The starting design is a 64-residue minibinder, two helices joined by a loop, with no reliably predicted position on its target, a helicase-associated domain-containing protein from the Terrabacteria group. All structures and outcomes here are computed predictions, untested by experiment.

Target sequence, possibly a single domain: MLHLTPMEPGEDPPAPRTQADEWAANLRAAREYHNRHGHLQVPRKHTETVGGIDHKLGMFLDNARRRATKLTPERRAELDALGIRW

Starting binder: SIKSIKRRLYILQIAWVQINQIQFDLPDDKESEPYKIADAGLDILDDLILETDKELKAAIKAAQ

Predicted structure:
Amino acid sequence: MLHLTPMEPGEDPPAPRTQADEWAANLRAAREYHNRHGHLQVPRKHTETVGGIDHKLGMFLDNARRRATKLTPERRAELDALGIRW
Amino acid sequence: SIKSIKRRLYILQIAWVQINQIQFDLPDDKESEPYKIADAGLDILDDLILETDKELKAAIKAAQ
């Protein structure tokens, strides 16, 4: 049984169910991958585990490349800072 | 109203997450029709989210 109630962002604790929440979580995963590898050449099927939570980081980055023209400048810059190849 | 625009923006983001999950659960074949259809849905939702966010910002400014 799933009860979905519209709620304001910032309610305690976090519920990563919005696009914005998902972006932030995947960006964190991308940053941790970059810290370990020095690059962001992530295989499409790669899953990155952060704090016990699995993120399909490879697909996230592929989707960002595919929809690159729809990224805000801020989001584009965040990925650029991690060395993404477009 | 600001309240109704905020609710719509939240709903659009939830829908985005749901379609993204559906795409993740499909076989990893970017050329398949189901995968491409999910991708098109995400494109539409990205556009709607951006447009609704602009509408929200305009409504907030108008209420100042």

Each candidate adds mutations to the incumbent, the best binder so far, and they carry forward only if it takes the incumbent's place.

## Candidate 1

For the D28E and D39E variant, the predicted strength of binding stays about the same. Lengthening these acidic side chains, in the loop and second helix respectively, preserves their charge and leaves the binder without a settled position.

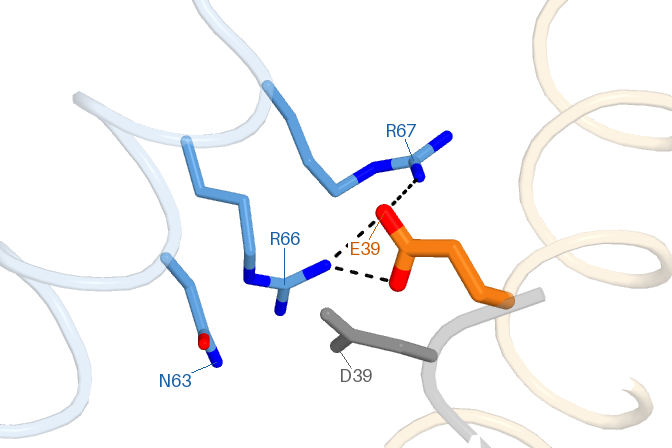
D39E with target Asn63, Arg66 and Arg67, showing the old side chain in gray, the new in orange and target residues in blue. In every panel, a dashed line is a polar contact in that particular model; the text counts only contacts that most of the models share.

## Candidate 2

With D28E and L50Q, the binder's modelled hold is essentially unchanged. Glu28 grazes target Lys45 and Gln50 hydrogen-bonds to the backbone of target Lys70, with no evident benefit.

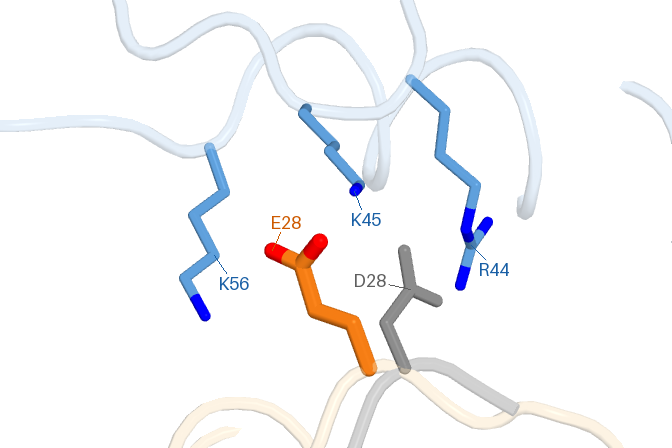
D28E with target Arg44, Lys45 and Lys56.

## Candidate 3

The predicted effect of I14V and D46L is that binding gets much stronger. Val14, in the first helix, only brushes target His3 and Leu4, while Leu46, in the second, rests against target Arg67 and Lys70. Leucine plausibly suits the hydrocarbon stems of these basic residues, though neither mutation is tested alone. This becomes the incumbent.

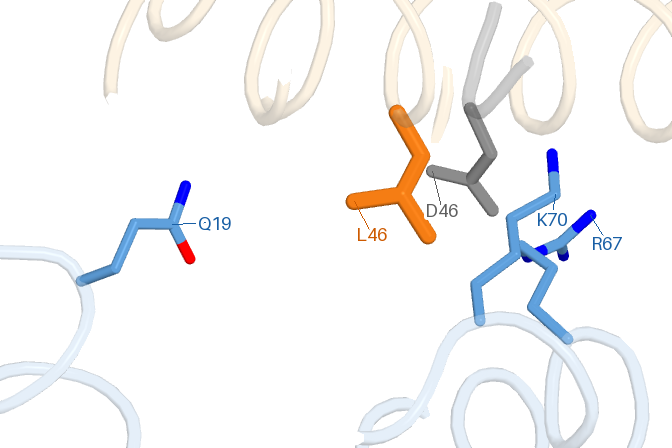
D46L with target Gln19, Arg67 and Lys70.

## Candidate 4

D28N, D47L and L50E modify the binder, and its computed affinity falls sharply. Asp28 and Asp47 form salt bridges with target Arg44 and Lys70 in the incumbent, where Leu50 skims that lysine. Removing both bridges may explain why the candidate cannot be placed reliably.

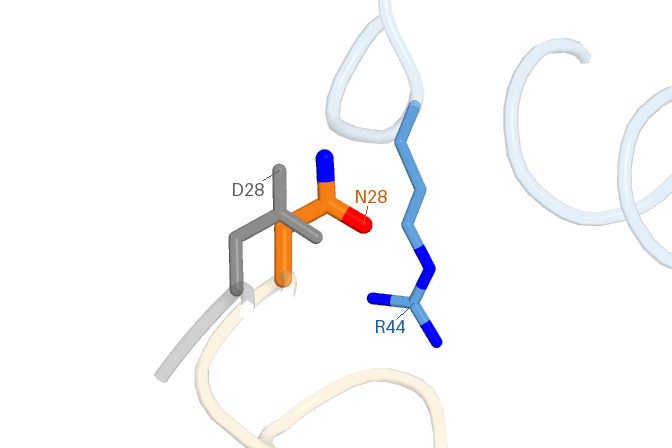
D28N with target Arg44.

## Candidate 5

For the R7K, L42A and I49K variant, predicted binding strength shrinks. Arg7 and Leu42 pack against target Met7 and Arg67 respectively, which their smaller replacements hardly reach. Lys49 trades a faint contact with target Gln19 for a salt bridge to Glu22, apparently too little compensation.

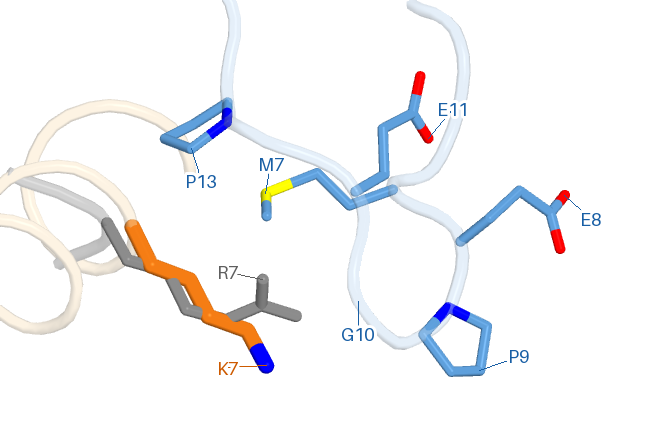
R7K with target Met7, Glu11 and Pro13.

## Candidate 6

With D39A and L46D, the modelled hold loosens. Ala39 cannot make the salt bridges that join Asp39 to target Arg66 and Arg67. Asp46 pairs with target Arg67 and hydrogen-bonds to Gln19, but lacks leucine's packing against Lys70. First-helix contacts with target Met59 and Asn63 are also lost.

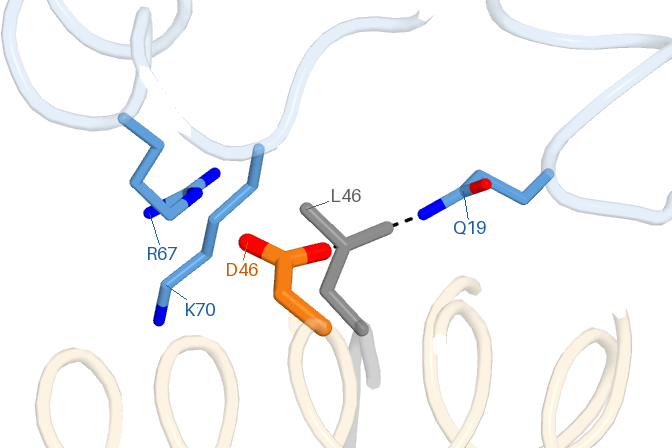
L46D with target Gln19, Arg67 and Lys70.

## Candidate 7

Y10R and Q23H are expected to leave binding neither stronger nor weaker. As the pose shifts, Arg10 exchanges tyrosine's packing against target Met7, Pro13 and Pro14 for glancing contacts. His23 hydrogen-bonds to target Arg44, as the Gln23 backbone does, and adds packing against target Met59. Gains and losses seem to cancel.

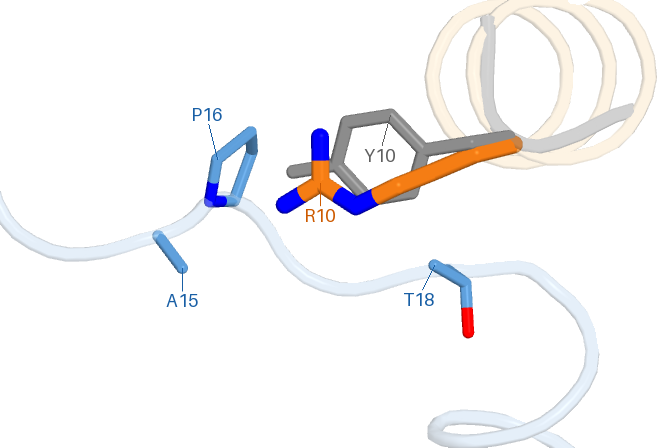
Y10R with target Ala15, Pro16 and Thr18, the old binder overlaid on the new pose.

## Candidate 8

K6F and Y10L alter the first helix, and predicted affinity falls. Phe6 loses lysine's faint contact with target Pro13, and Leu10 merely grazes target Thr18 in place of tyrosine's broader packing. Hydrophobic side chains probably offer little without a surface to lie against.

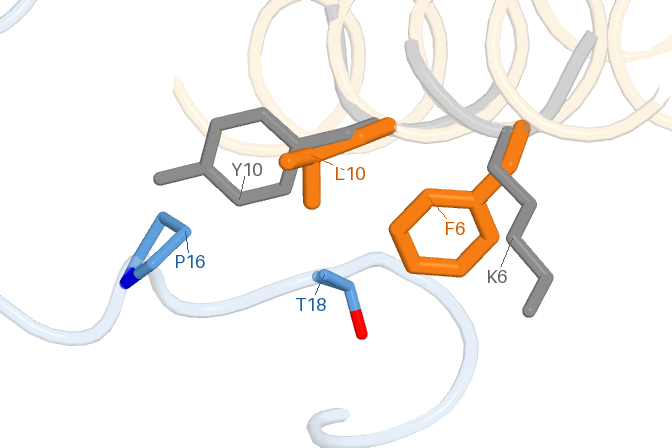
Y10L and K6F with target Pro16 and Thr18, the old binder overlaid on the new pose.

## Candidate 9

For the Y10R and D39E variant, computed binding strength shrinks greatly, and no dependable pose remains. Since Y10R is tolerated in candidate 7, suspicion falls on Glu39: despite keeping aspartate's charge, it may be too long to fit target Arg66 and Arg67.

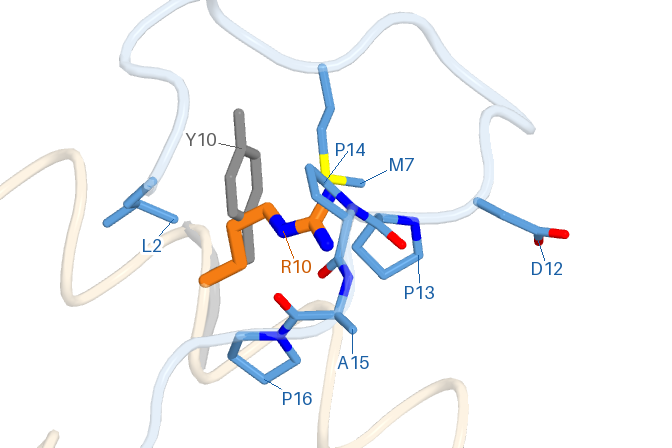
Y10R with target Met7, Pro13 and Pro14, the variant overlaid on the earlier pose.

## Candidate 10

With K6M and D28Q, the predicted hold loosens. Met6 packs against target Ala15 and Pro16, where Lys6 only skims the surface. Gln28 still hydrogen-bonds to target Arg44, but the salt bridge is gone, as is one between binder Lys30 and target Asp62. The lost charge pairs may outweigh the added packing.

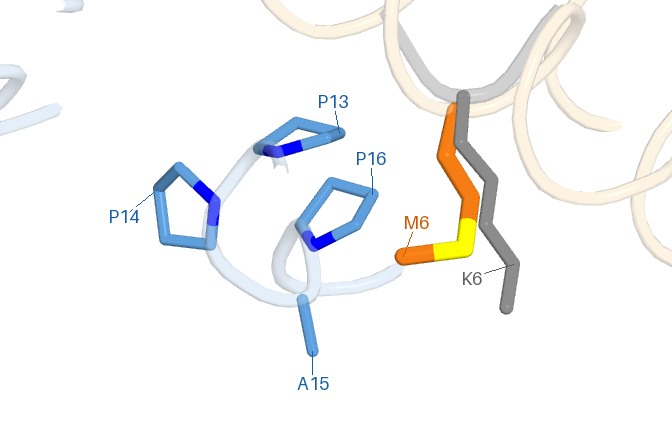
K6M with target Pro13, Ala15 and Pro16.

## Candidate 11

The expected effect of Y10R and F24Y is much weaker binding. Tyr24 retains phenylalanine's packing against target Lys45 and Met59 and also reaches Lys56. However, the binder shifts, Arg10 has no lasting partner, and binder Lys3 loses its salt bridge to target Asp12. Extra local contacts can thus accompany a poorer interface.

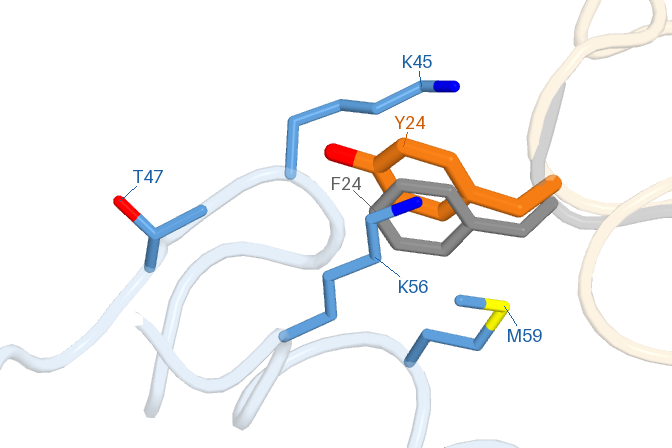
F24Y with target Lys45, Lys56 and Met59, the old binder overlaid on the new pose.

## Candidate 12

Q21D and Q23H modify the first helix, and computed affinity rises sharply. Where Gln21 hydrogen-bonds to target Lys56, Asp21 forms salt bridges with both Lys56 and Arg17. Position 23 swaps a backbone hydrogen bond to target Arg44 for packing against Met59, and a shift brings binder Gln13 onto target Thr18 and Gln19. An acid between two basic residues is a plausible cause, though not isolated. This becomes the incumbent.

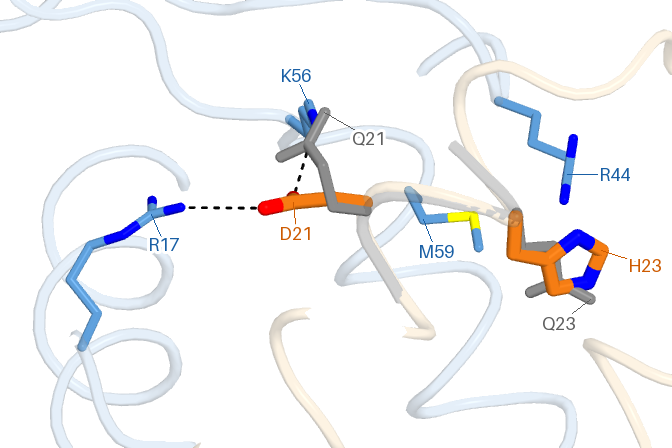
Q23H and Q21D with target Arg17, Arg44, Lys56 and Met59, the old binder overlaid on the new pose.

## Candidate 13

For the Q13D and H23Q variant, modelled binding strength shrinks. The shorter Asp13 stays against target Thr18 and Gln19 but loses glutamine's hydrogen bond to the Ala20 backbone. Gln23, like histidine, contacts target Met59. The missing bond may matter, but either mutation could contribute.

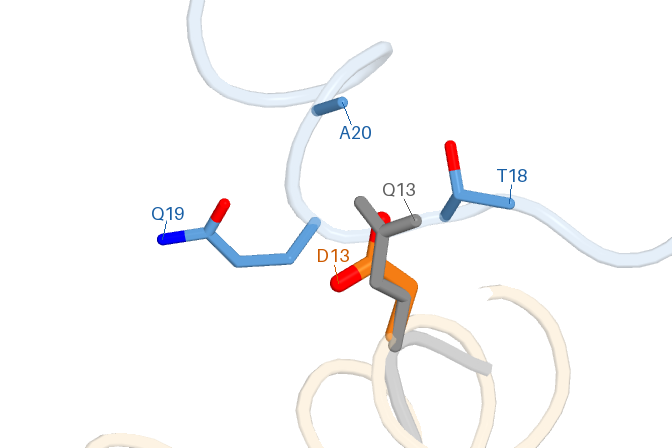
Q13D with target Thr18, Gln19 and Ala20.

## Candidate 14

With Y10R and A38V, the predicted hold is about unchanged. Arginine takes over tyrosine's packing against target Thr18, and position 38, in the second helix, has no consistent target contact either way.

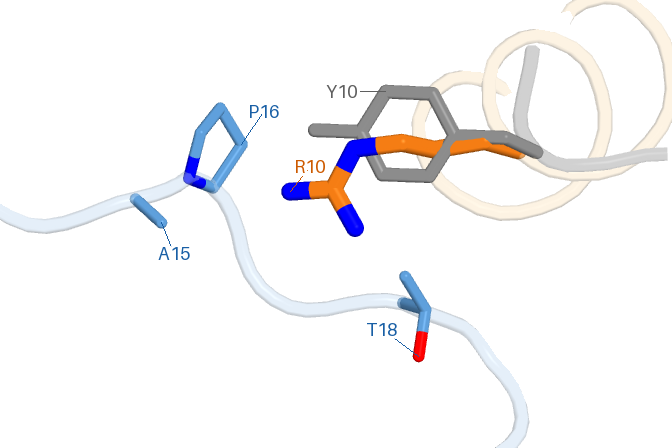
Y10R with target Ala15, Pro16 and Thr18.

## Candidate 15

The computed effect of D28H and K30L is much weaker binding. Leu30 removes a positive charge near target Arg66, which should ease repulsion. But His28 replaces the salt bridge to target Arg44 with a hydrogen bond and packing, and binder Leu26 loses its backbone bond to target Lys45. The loop appears to need its acidic anchor.

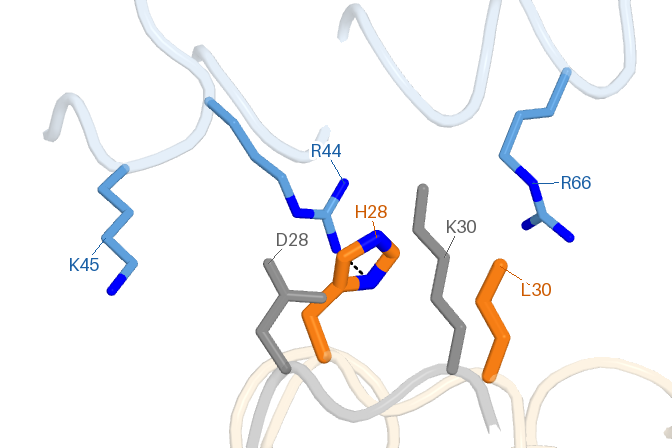
D28H and K30L with target Arg44, Lys45 and Arg66.

## Candidate 16

The binder receives F24W and L46K, and its predicted affinity falls steeply, leaving no trustworthy pose. Tryptophan may be too bulky for phenylalanine's place among target Lys45, Lys56 and Met59, while Lys46 puts a positive charge where leucine meets target Arg67 and Lys70.

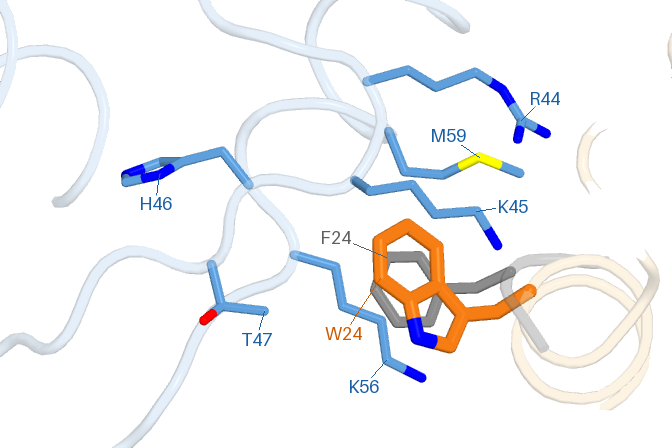
F24W with target Lys45, Lys56 and Met59, the variant overlaid on the earlier pose.

## Candidate 17

For the F24Y and D39Q variant, expected binding strength shrinks. Tyr24 adds a hydrogen bond to the backbone of target Lys45, but neutral Gln39 forfeits the salt bridges to target Arg66 and Arg67. The binder also shifts, and its Tyr10 and Gln13 lose their packing against target Thr18.

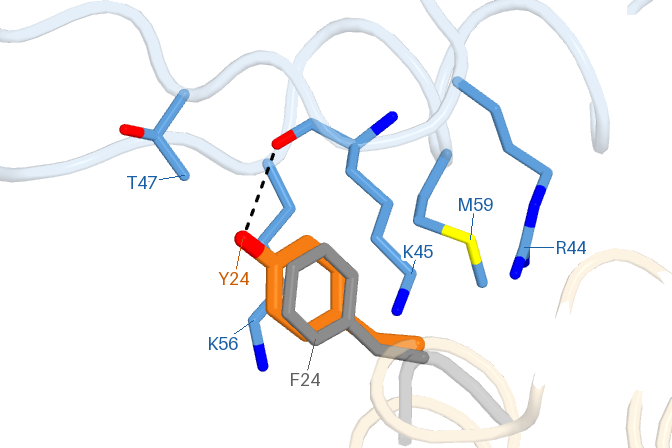
F24Y with target Lys45, Lys56 and Met59, the old binder overlaid on the new pose.

## Candidate 18

With Y10R, I11E and Y35W, the modelled hold tightens. Arg10 keeps the contact with target Thr18 and adds a hydrogen bond to the Pro16 backbone. Position 11 has no stable partner before or after, and Trp35 only brushes target Arg44 and Arg66, giving up tyrosine's packing and hydrogen bond. The contacts do not fully explain the gain, though Glu11 might complement the site's positive charge from a distance. This becomes the incumbent.

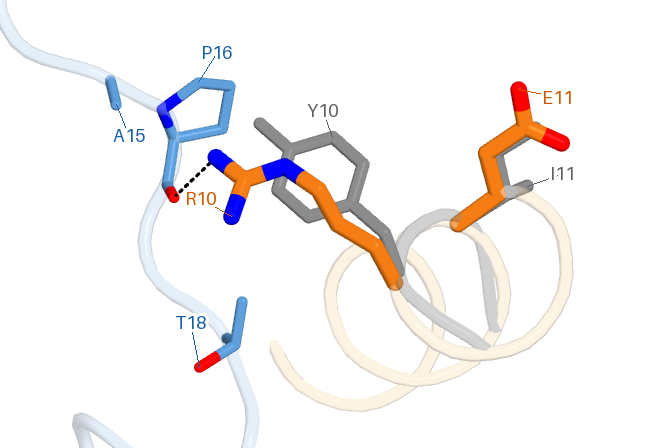
Y10R and I11E with target Ala15, Pro16 and Thr18.

## Candidate 19

The predicted effect of D39Y, L46A and D47Q is weaker binding. The second helix loses its salt bridges and packing along target Arg66, Arg67 and Lys70. Probably for that reason, the binder adopts a different pose, with the mutated residues near target His39, Gln41 and Pro43.

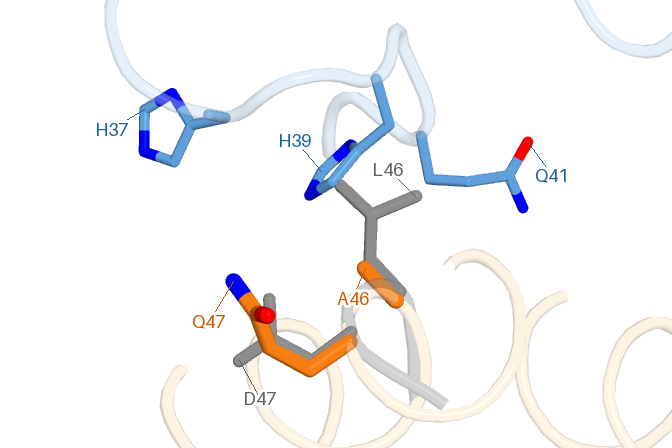
L46A and D47Q with target His37, His39 and Gln41, the old binder overlaid on the new pose.

## What the predictions favor

Candidate 18 is the best overall, with a confidently modelled interface and far stronger predicted binding than the start. It carries Y10R, I11E, I14V, Q21D, Q23H, Y35W and D46L.

Final binder: SIKSIKRRLRELQVAWVQINDIHFDLPDDKESEPWKIADAGLDILLDLILETDKELKAAIKAAQ

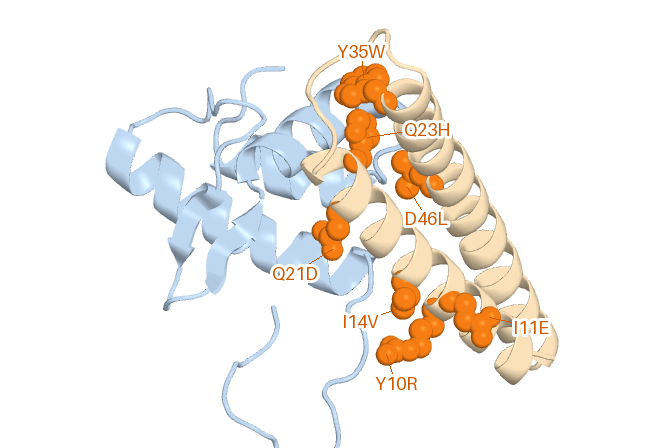
The final complex, with the target pale blue, the binder pale orange and side chains that differ from the start as orange spheres.

The predictions favor acids facing this target's basic residues: binder Asp21 for target Arg17 and Lys56, Asp28 for target Arg44, and Asp39, Asp43 and Asp47 along target Arg66, Arg67 and Lys70. Nonpolar packing supports these pairs, with binder Leu42, Leu46 and Leu50 along target Arg67 and Lys70, and binder Phe24 among target Lys45, Lys56 and Met59. On the first helix, Arg10, Gln13, Asn20 and His23 supply hydrogen bonds.

Because the mutations come in groups, the cautions are inferences. The predictions argue against neutralizing Asp28, replacing Asp39 even with glutamate, enlarging Phe24, or exchanging Leu46 for a small or charged side chain.